Student: The target is a chromosomal replication initiator DnaA C-terminal domain-containing protein from Rhodospirillales.

Target sequence: MSGYEQDRYSSSDGRATVRIGGSTSSAGYAGRAAIVTPERILSVMAEESGISLELLLCARRDRKIARPRQLAMYLMRKLCFELSLAKIGASVGGRDHKTVMHACDLMDYLLTRDRNLQDLQQRVLNRLYGSAQ

Starting nanobody, numbered sequentially along the chain: QVQLVESGGGLVQAGGSLRLSCAASGSIFRIIIMGWYRQAPGKERELVAAITSRGSTKYADSVKGRFTISRDNAKNTVYLQMNSLKPEDTAVYYCNFLLQPSGSRSNVLHHYWGKGTPVTVSS

A model of the two together, with the target as the first chain:
């Protein structure tokens, strides 16, 4: 695993919807996903941001498109922690691990000060896990 | 400022049971996922079970039917009931919370790990 901030991770290919009775997971690699999949995160991000899935996966770098894409990668890193940075990048238009690292660093910075990104994250988290108490 | 405290580990004979607890304390805005991981000597850390804030669960295949994860949201606590224990369940068990800590400008999701609680299952 590349060595930038190492959240402890594991993985699963579970469906986006919650499953009672469990999903598969295996030690240390992408064959075990968290309860939420990259595909579910991208779908919800597209809906909440108004940026189509095609645009999230494409190569365009316009900030309007890039920020939701970067937030999706960040959420994959946090919610699908069993996935390597390379696997996360592959899920988002074939991007490499350095792109994912950069996105995560940027989101760590912006999520403490950009209200629009904070609001978008909260809407996505609410869809995935329910409203904050 | 968030701390996790595990308890409930120890030595048990094969076929026995243990119940692990892990409580989170500190400035917490929202808990997203609570989970249990384990690591045997010389092996990679692996997911055992996880539960979301909405109550959905996931289990490793090796523990399905034997282990049950549950939570007490009022106490910010996750439990792992481990029944029908086998020697291959021997490991250090770690709890993990994915959560948003409290703060006027903080929305960053953080993984917090407990220090680990050893479980030894003798044959």
């Amino acid at each position: 695993m590349s060595g930038y901030e190492q959240d402890r991770y594991s993985s699963s290919d579970g469906r986006a919807t919650v499953r009672i009775g469990g999903s598969t997971s295996s030690a240390g690699y992408a064959g075990r996903a968290a309860i939420v999949t990259p595909e579910r995160i991208l779908s919800v991000m597209a809906e909440e941001s108004g940026i189509s899935l095609e645009l999230l996966l494409c190569a365009r770098r316009d900030r309007k498109i890039a920020r939701p894409r970067q937030l999706a990668m960040y959420l994959m890193r946090k919610l699908c922690f069993e996935l390597s940075l390379a696997k996360i990048g592959a899920s988002v238009g074939g991007r490499d691990h350095k792109t994912v690292m950069h996105a995560c660093d940027l989101m760590d910075y912006l999520l403490t000060r950009d209200r629009n990104l904070q609001d978008l994250q909260q809407r996505v988290l609410n869809r995935l896990y329910g409203s904050a108490q | 400022q968030v701390q996790l405290v595990e308890s409930g580990g120890g030595l048990v004979q094969a076929g026995g049971s243990l119940r692990l607890s892990c409580a989170a304390s500190g400035s917490i805005f929202r808990i997203i996922i609570m989970g249990w991981y384990r690591q045997a000597p010389g092996k990679e850390r692996e997911l055992v079970a996880a539960i979301t804030s909405r109550g959905s669960t996931k289990y490793a295949d090796s523990v399905k039917g034997r282990f049950t994860i549950s939570r007490d949201n009022a106490k910010n606590t996750v439990y792992l009931q481990m029944n029908s224990l086998k020697p291959e369940d021997t490991a250090v068990y770690y709890c993990n919370f994915l959560l948003q800590p409290s703060g006027s400008r903080s929305n960053v999701l953080h993984h917090y790990w407990g220090k680990g609680t050893p479980v030894t299952v003798s044959s």

Tutor: All structures and binding outcomes here are computed, and none has been tested by experiment.

Student: The first trial changes the binder's asparagine 107 to histidine, in CDR3. What happens?

Tutor: The mutation is predicted to boost binding. Asn107 hydrogen-bonds to the target's Gln118 and Gln122. Histidine gives up those bonds, but stays against Gln118, keeps the backbone hydrogen bond to Gln121 and reaches Leu111. The binder shifts, and its Arg30 lets go of Gln122. The ring may cover this helical surface well enough to repay the lost bonds. His107 joins the baseline.

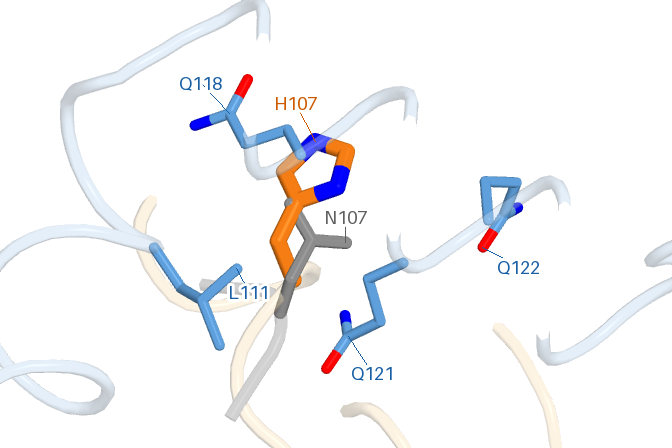
Asparagine 107 to histidine, with the old side chain gray, the new one orange, and target Leu111, Gln118, Gln121 and Gln122 blue. Here and below, any dashes link polar atoms that lie close in one sampled model; the text follows the consensus of the predictions, so the two can differ.

Student: What about isoleucine 33 to leucine in CDR1, together with leucine 98 to phenylalanine in CDR3?

Tutor: This variant is far less likely to bind, by the model, which finds no dependable placement for it. In the baseline, Ile33 rests against the target's Phe81 and Leu98 against its Lys78. Different branching or a bulky ring could spoil that fit, but neither mutation can be singled out.

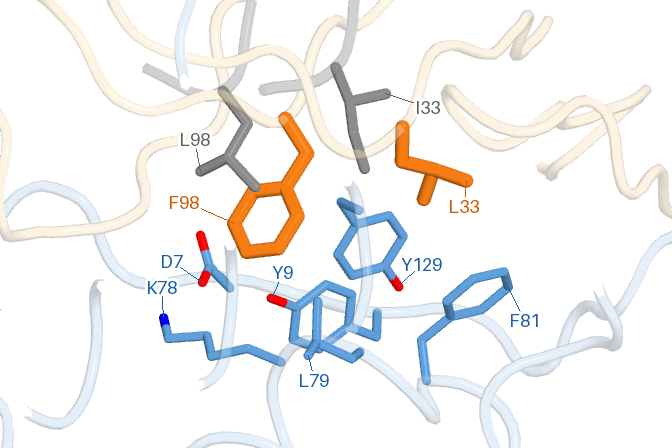
Isoleucine 33 to leucine and leucine 98 to phenylalanine, with target residues including Lys78, Leu79 and Phe81.

Student: And phenylalanine 29 to tyrosine in CDR1, with leucine 109 to phenylalanine in CDR3?

Tutor: The modelled interaction gets much weaker, and no reliable complex emerges. Phe29 normally touches the target's Ala132, while Leu109 lies against Lys78 and hydrogen-bonds through its backbone to Tyr74 and Lys78. A ring at 109 might displace that backbone, though the added hydroxyl at 29 could also be responsible.

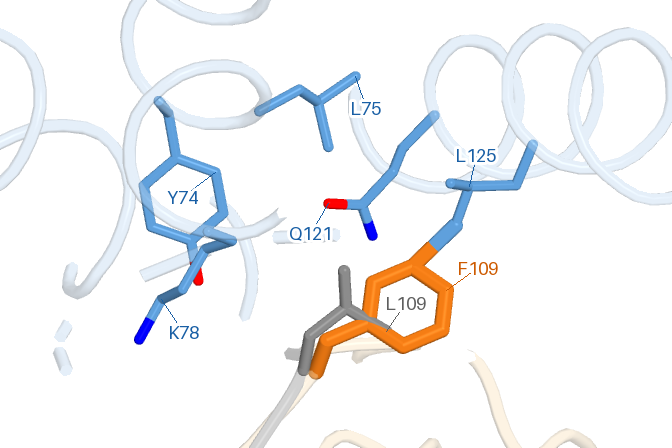
Leucine 109 to phenylalanine, with target residues including Tyr74, Lys78 and Leu125.

Student: How does isoleucine 32 to glutamate fare, in CDR1?

Tutor: It is predicted to diminish binding sharply, leaving the binder's position uncertain. Ile32 offers a compact, nonpolar surface to the target's Tyr129. Glutamate probably matches that ring poorly, and its charge would be costly to shield from water.

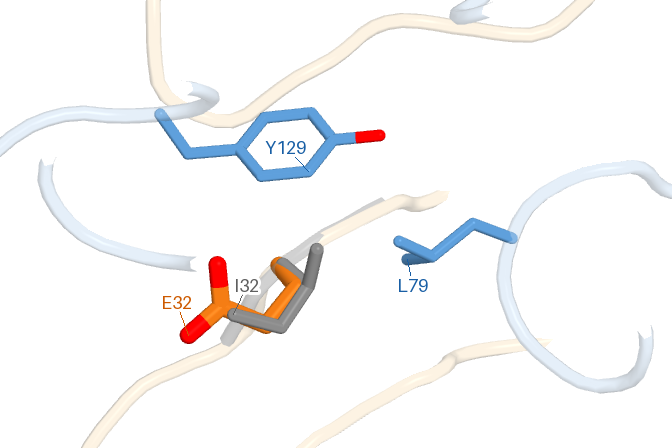
Isoleucine 32 to glutamate near target Leu79 and Tyr129, with the variant overlaid on the earlier design's pose.

Student: What does histidine 110 to proline do in CDR3?

Tutor: The modelled interaction gets weaker. Neither residue makes lasting contact with the target, so the effect is probably indirect: proline restricts the backbone right beside Leu109. The binder moves, its Thr52 leaves the target's Ala34, and its Arg54 loses a hydrogen bond to the backbone of Tyr129.

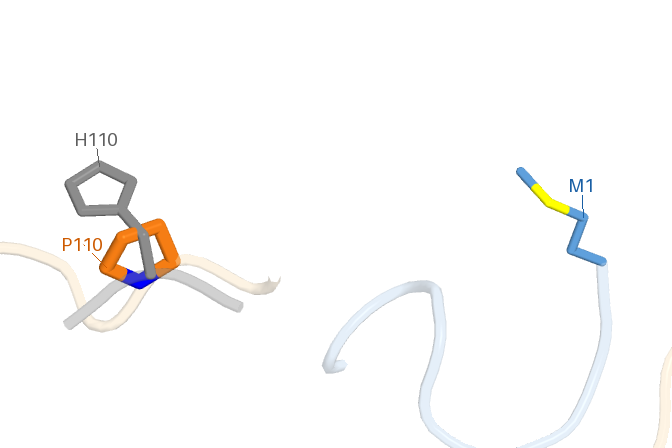
Histidine 110 to proline, shown with target Met1.

Student: Next is arginine 54 to valine, in CDR2.

Tutor: That is predicted to boost binding greatly. Arg54 lies against the target's Tyr129 and hydrogen-bonds to its backbone; valine keeps only the nonpolar contact. As the binder resettles, its framework Leu47 and its Lys58 meet the target's Phe81, while Thr52 and Ser56 leave Ala34. A short hydrophobic side chain may allow better seating than a long, charged one. Val54 is carried forward.

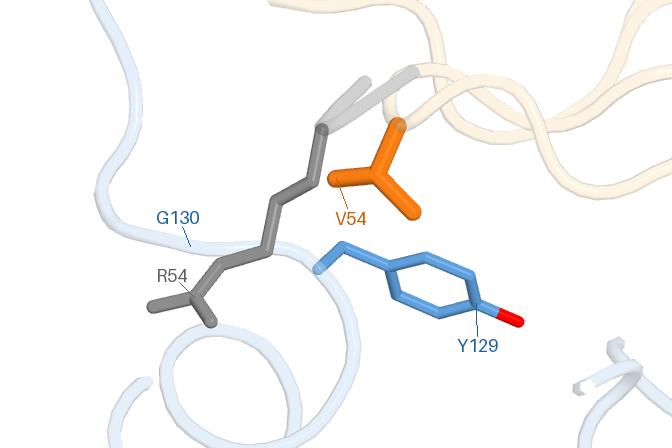
Arginine 54 to valine, beside target Tyr129 and Gly130.

Student: What happens with isoleucine 32 to tryptophan?

Tutor: The binder becomes much less likely to bind, by the model. Tryptophan extends beyond the target's Tyr129 to Leu125 and Asn126, and the repositioned binder gains contacts elsewhere too. However, its Phe29 and Arg30 both lose the target's Ala132, and Arg30 no longer bonds to the Gly130 backbone. The large ring seems to pry CDR1 from the target's tail. With the glutamate result, this suggests that position 32 needs both modest size and nonpolar character.

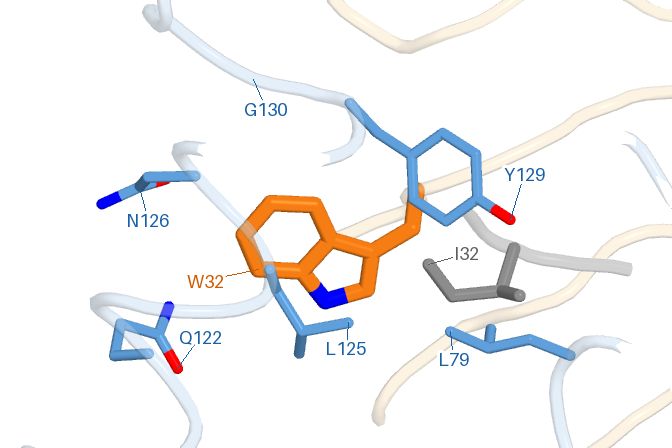
Isoleucine 32 to tryptophan, among target residues including Leu125, Asn126 and Tyr129.

Student: And serine 53 to valine, in CDR2?

Tutor: Predicted binding is essentially unchanged. Serine only grazes the target's Tyr129, and valine makes fuller contact as the binder adjusts. That extra contact brings no evident gain, so the baseline keeps Ser53.

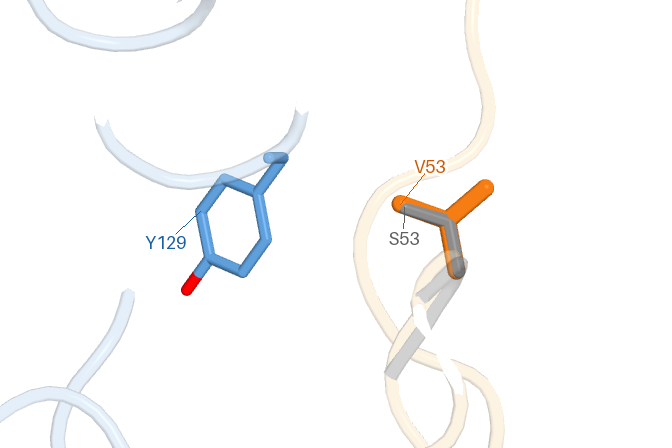
Serine 53 to valine, next to target Tyr129.

Student: Does tyrosine 59 to arginine, also in CDR2, make a difference?

Tutor: The modelled interaction stays about as strong. The binder's placement changes, but neither side chain engages the target consistently, which may be why the new charge is tolerated. Tyr59 stays.

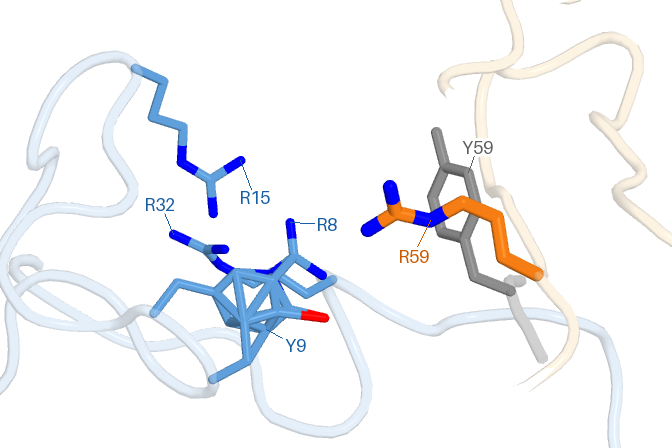
Tyrosine 59 to arginine, shown with target Arg8, Tyr9, Arg15 and Arg32.

Student: What comes of pairing serine 56 to alanine with lysine 58 to tyrosine, both in CDR2?

Tutor: The resulting design is more likely to bind, by the model. Ser56 only brushes the target's Arg32, Ala34 and Ile35, whereas alanine nestles against Ala33, Ala34 and Ile35 in the adjusted complex. Lys58 touches the target's Ile35 and Phe81; tyrosine lies against Phe81 and Glu82 and hydrogen-bonds to the latter. A methyl group plausibly suits the nonpolar loop, and tyrosine suits an aromatic ring beside an acid. The credit cannot be divided, and both mutations enter the baseline.

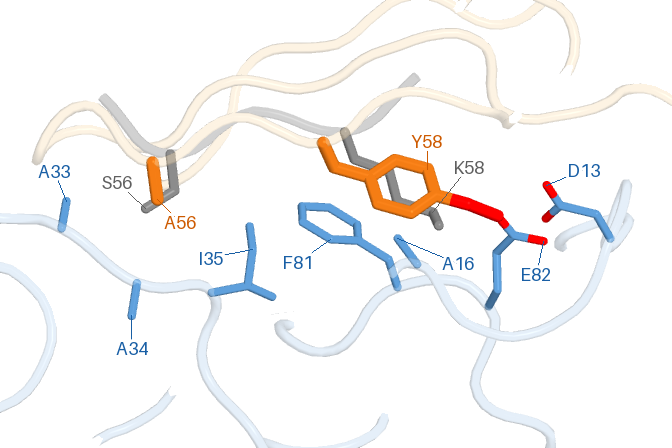
Serine 56 to alanine and lysine 58 to tyrosine, with target residues including Ala33, Ala34, Ile35, Phe81 and Glu82.

Student: How about serine 53 to glycine?

Tutor: This is predicted to diminish binding. The faint contact with the target's Tyr129 disappears and the binder shifts. Its Thr52 and His111 gain contacts, but Phe29 leaves the target's Ala132, Ala56 leaves Ile35, and Tyr58 leaves Phe81. Since valine is tolerated here, the trouble may be that glycine makes CDR2 too flexible.

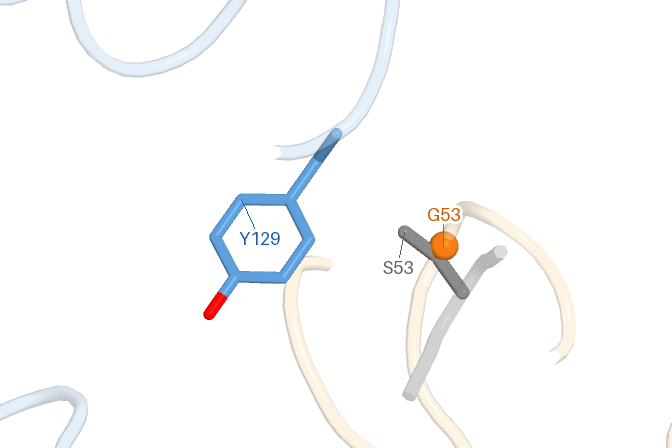
Serine 53 to glycine, next to target Tyr129.

Student: What follows from arginine 30 to valine in CDR1, plus histidine 110 to aspartate in CDR3?

Tutor: The modelled interaction gets far weaker. Arg30 hydrogen-bonds to the target's Asn126 and Gly130 backbone and touches Ala132; valine does none of this. Asp110 forms a salt bridge with the target's Lys78, which histidine lacks. The binder also moves, and despite some new contacts, Phe29 loses the target's Ala132 and Ala56 loses Ala34 and Ile35. Removing arginine's grip is a plausible cause, but proline has shown that 110 can matter too, so either mutation may contribute.

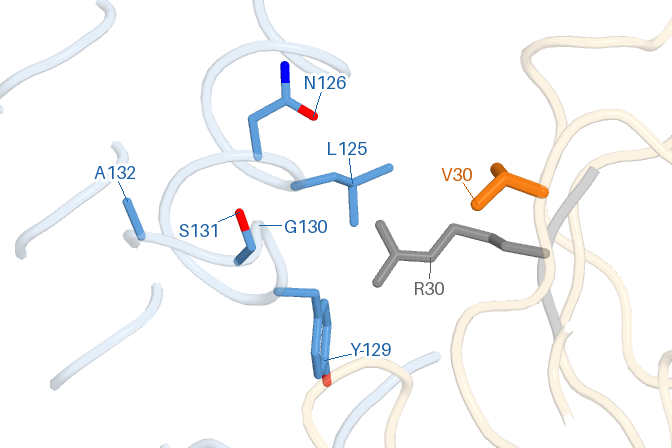
Arginine 30 to valine, with target residues including Asn126, Gly130 and Ala132.

Student: And tyrosine 58 to arginine, combined with tyrosine 112 to asparagine in CDR3?

Tutor: The pair is predicted to diminish binding severely, and the model cannot place the binder with confidence. Arginine could in principle pair with the target's Glu82, but it removes the ring that meets Phe81. The binder's Tyr112 has no persistent target contact, though it might support CDR3. The two effects cannot be separated.

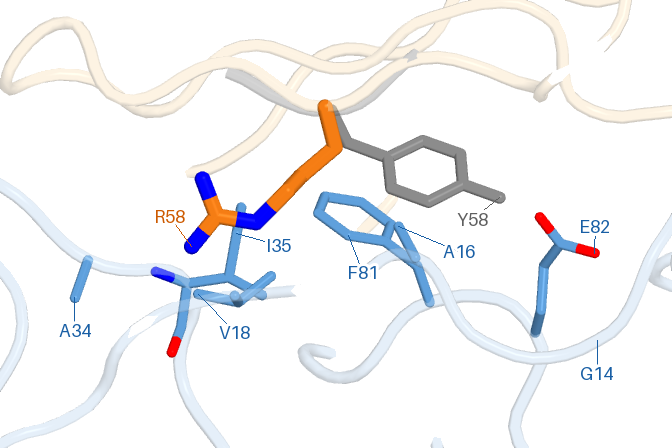
Tyrosine 58 to arginine near target Ile35, Phe81 and Glu82, with the variant overlaid on the earlier design's pose.

Student: What about valine 108 to asparagine, in CDR3?

Tutor: The variant is about as likely to bind as the baseline, by the model. Both residues touch the target's Leu111, and with some repositioning asparagine adds a hydrogen bond to the backbone of the target's Asp108. That bond may merely offset the cost of taking an amide out of water. Val108 is retained.

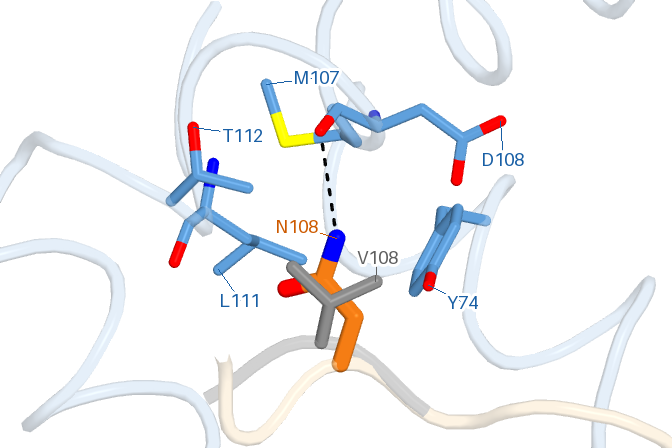
Valine 108 to asparagine, with target residues including Asp108 and Leu111.

Student: How does leucine 98 to methionine turn out?

Tutor: The modelled interaction gets weaker. Both side chains lie against the target's Lys78, so the local contacts do not explain it. The binder shifts, with His107 gaining contact with the target's Leu111 and Arg30 losing its bond to the Gly130 backbone. Leucine's particular shape may help hold the binder in place.

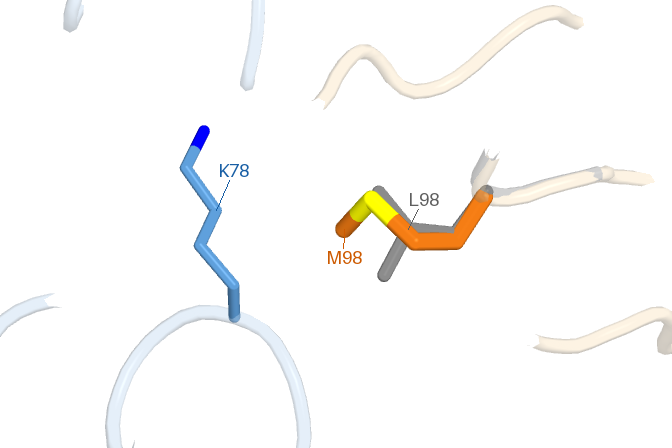
Leucine 98 to methionine beside target Lys78, with the old binder overlaid on the new pose.

Student: And leucine 109 to aspartate?

Tutor: It is predicted to diminish binding greatly, with no trustworthy arrangement of the complex. An acid near the target's Lys78 sounds attractive, but leucine probably uses the lysine's hydrocarbon stem as a nonpolar surface. Aspartate cannot match that, and may unsettle the backbone hydrogen bonds to the target's Tyr74 and Lys78.

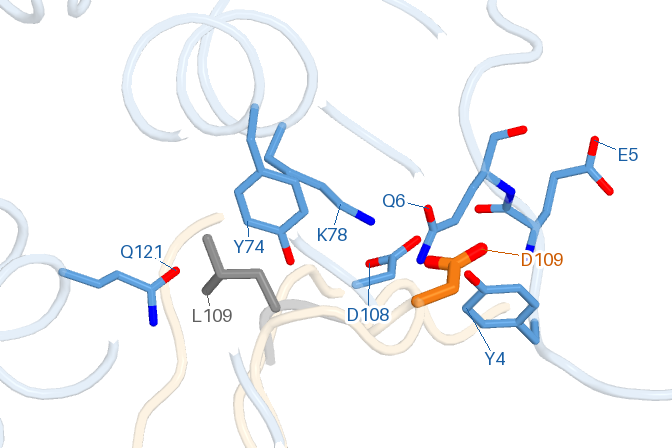
Leucine 109 to aspartate near target residues including Tyr74 and Lys78, with the variant overlaid on the earlier design's pose.

Student: Which design comes out best overall?

Tutor: The one combining Val54, Ala56, Tyr58 and His107. Its modelled interface is confident, and it is predicted to bind much more strongly than the starting nanobody.

Final sequence: QVQLVESGGGLVQAGGSLRLSCAASGSIFRIIIMGWYRQAPGKERELVAAITSVGATYYADSVKGRFTISRDNAKNTVYLQMNSLKPEDTAVYYCNFLLQPSGSRSHVLHHYWGKGTPVTVSS

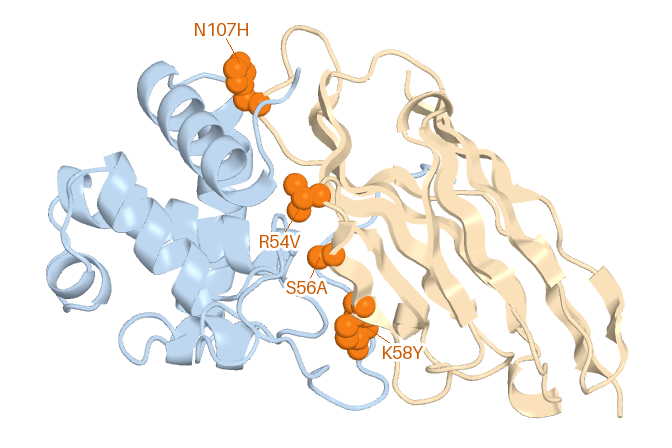
The whole final complex, with the target pale blue, the binder pale orange and the side chains that differ from the start as orange spheres.

Student: So what does this target want from a binder?

Tutor: The predictions favor compact nonpolar side chains around the target's Tyr129, namely the binder's Ile32 and Val54, with Thr52 alongside. The target's Phe81 is surrounded by the binder's Ile33, Leu47, Ala50 and Tyr58. Aromatic Tyr58, bonding to the target's Glu82, and small Ala56, against its Ala33 to Ile35 loop, are favored as a pair.

In CDR3, they favor leucines at 98 and 109 against the target's Lys78, with the backbone of 109 bonding to Tyr74 and Lys78. Histidine suits 107, by the target's Gln118 and Gln121, and the binder's Gln100 bonds to Gln122. In CDR1, Phe29 and the long hydrogen-bond donor Arg30 hold the target's tail, and several designs with weaker predicted binding loosen that hold.

They argue against an acid at binder position 32 or 109, tryptophan at 32, glycine at 53, methionine at 98 and proline at 110. Valine at 53, arginine at 59 and asparagine at 108 appear neutral. In these models, an added contact is worth little if the binder must give up its seating elsewhere to make it.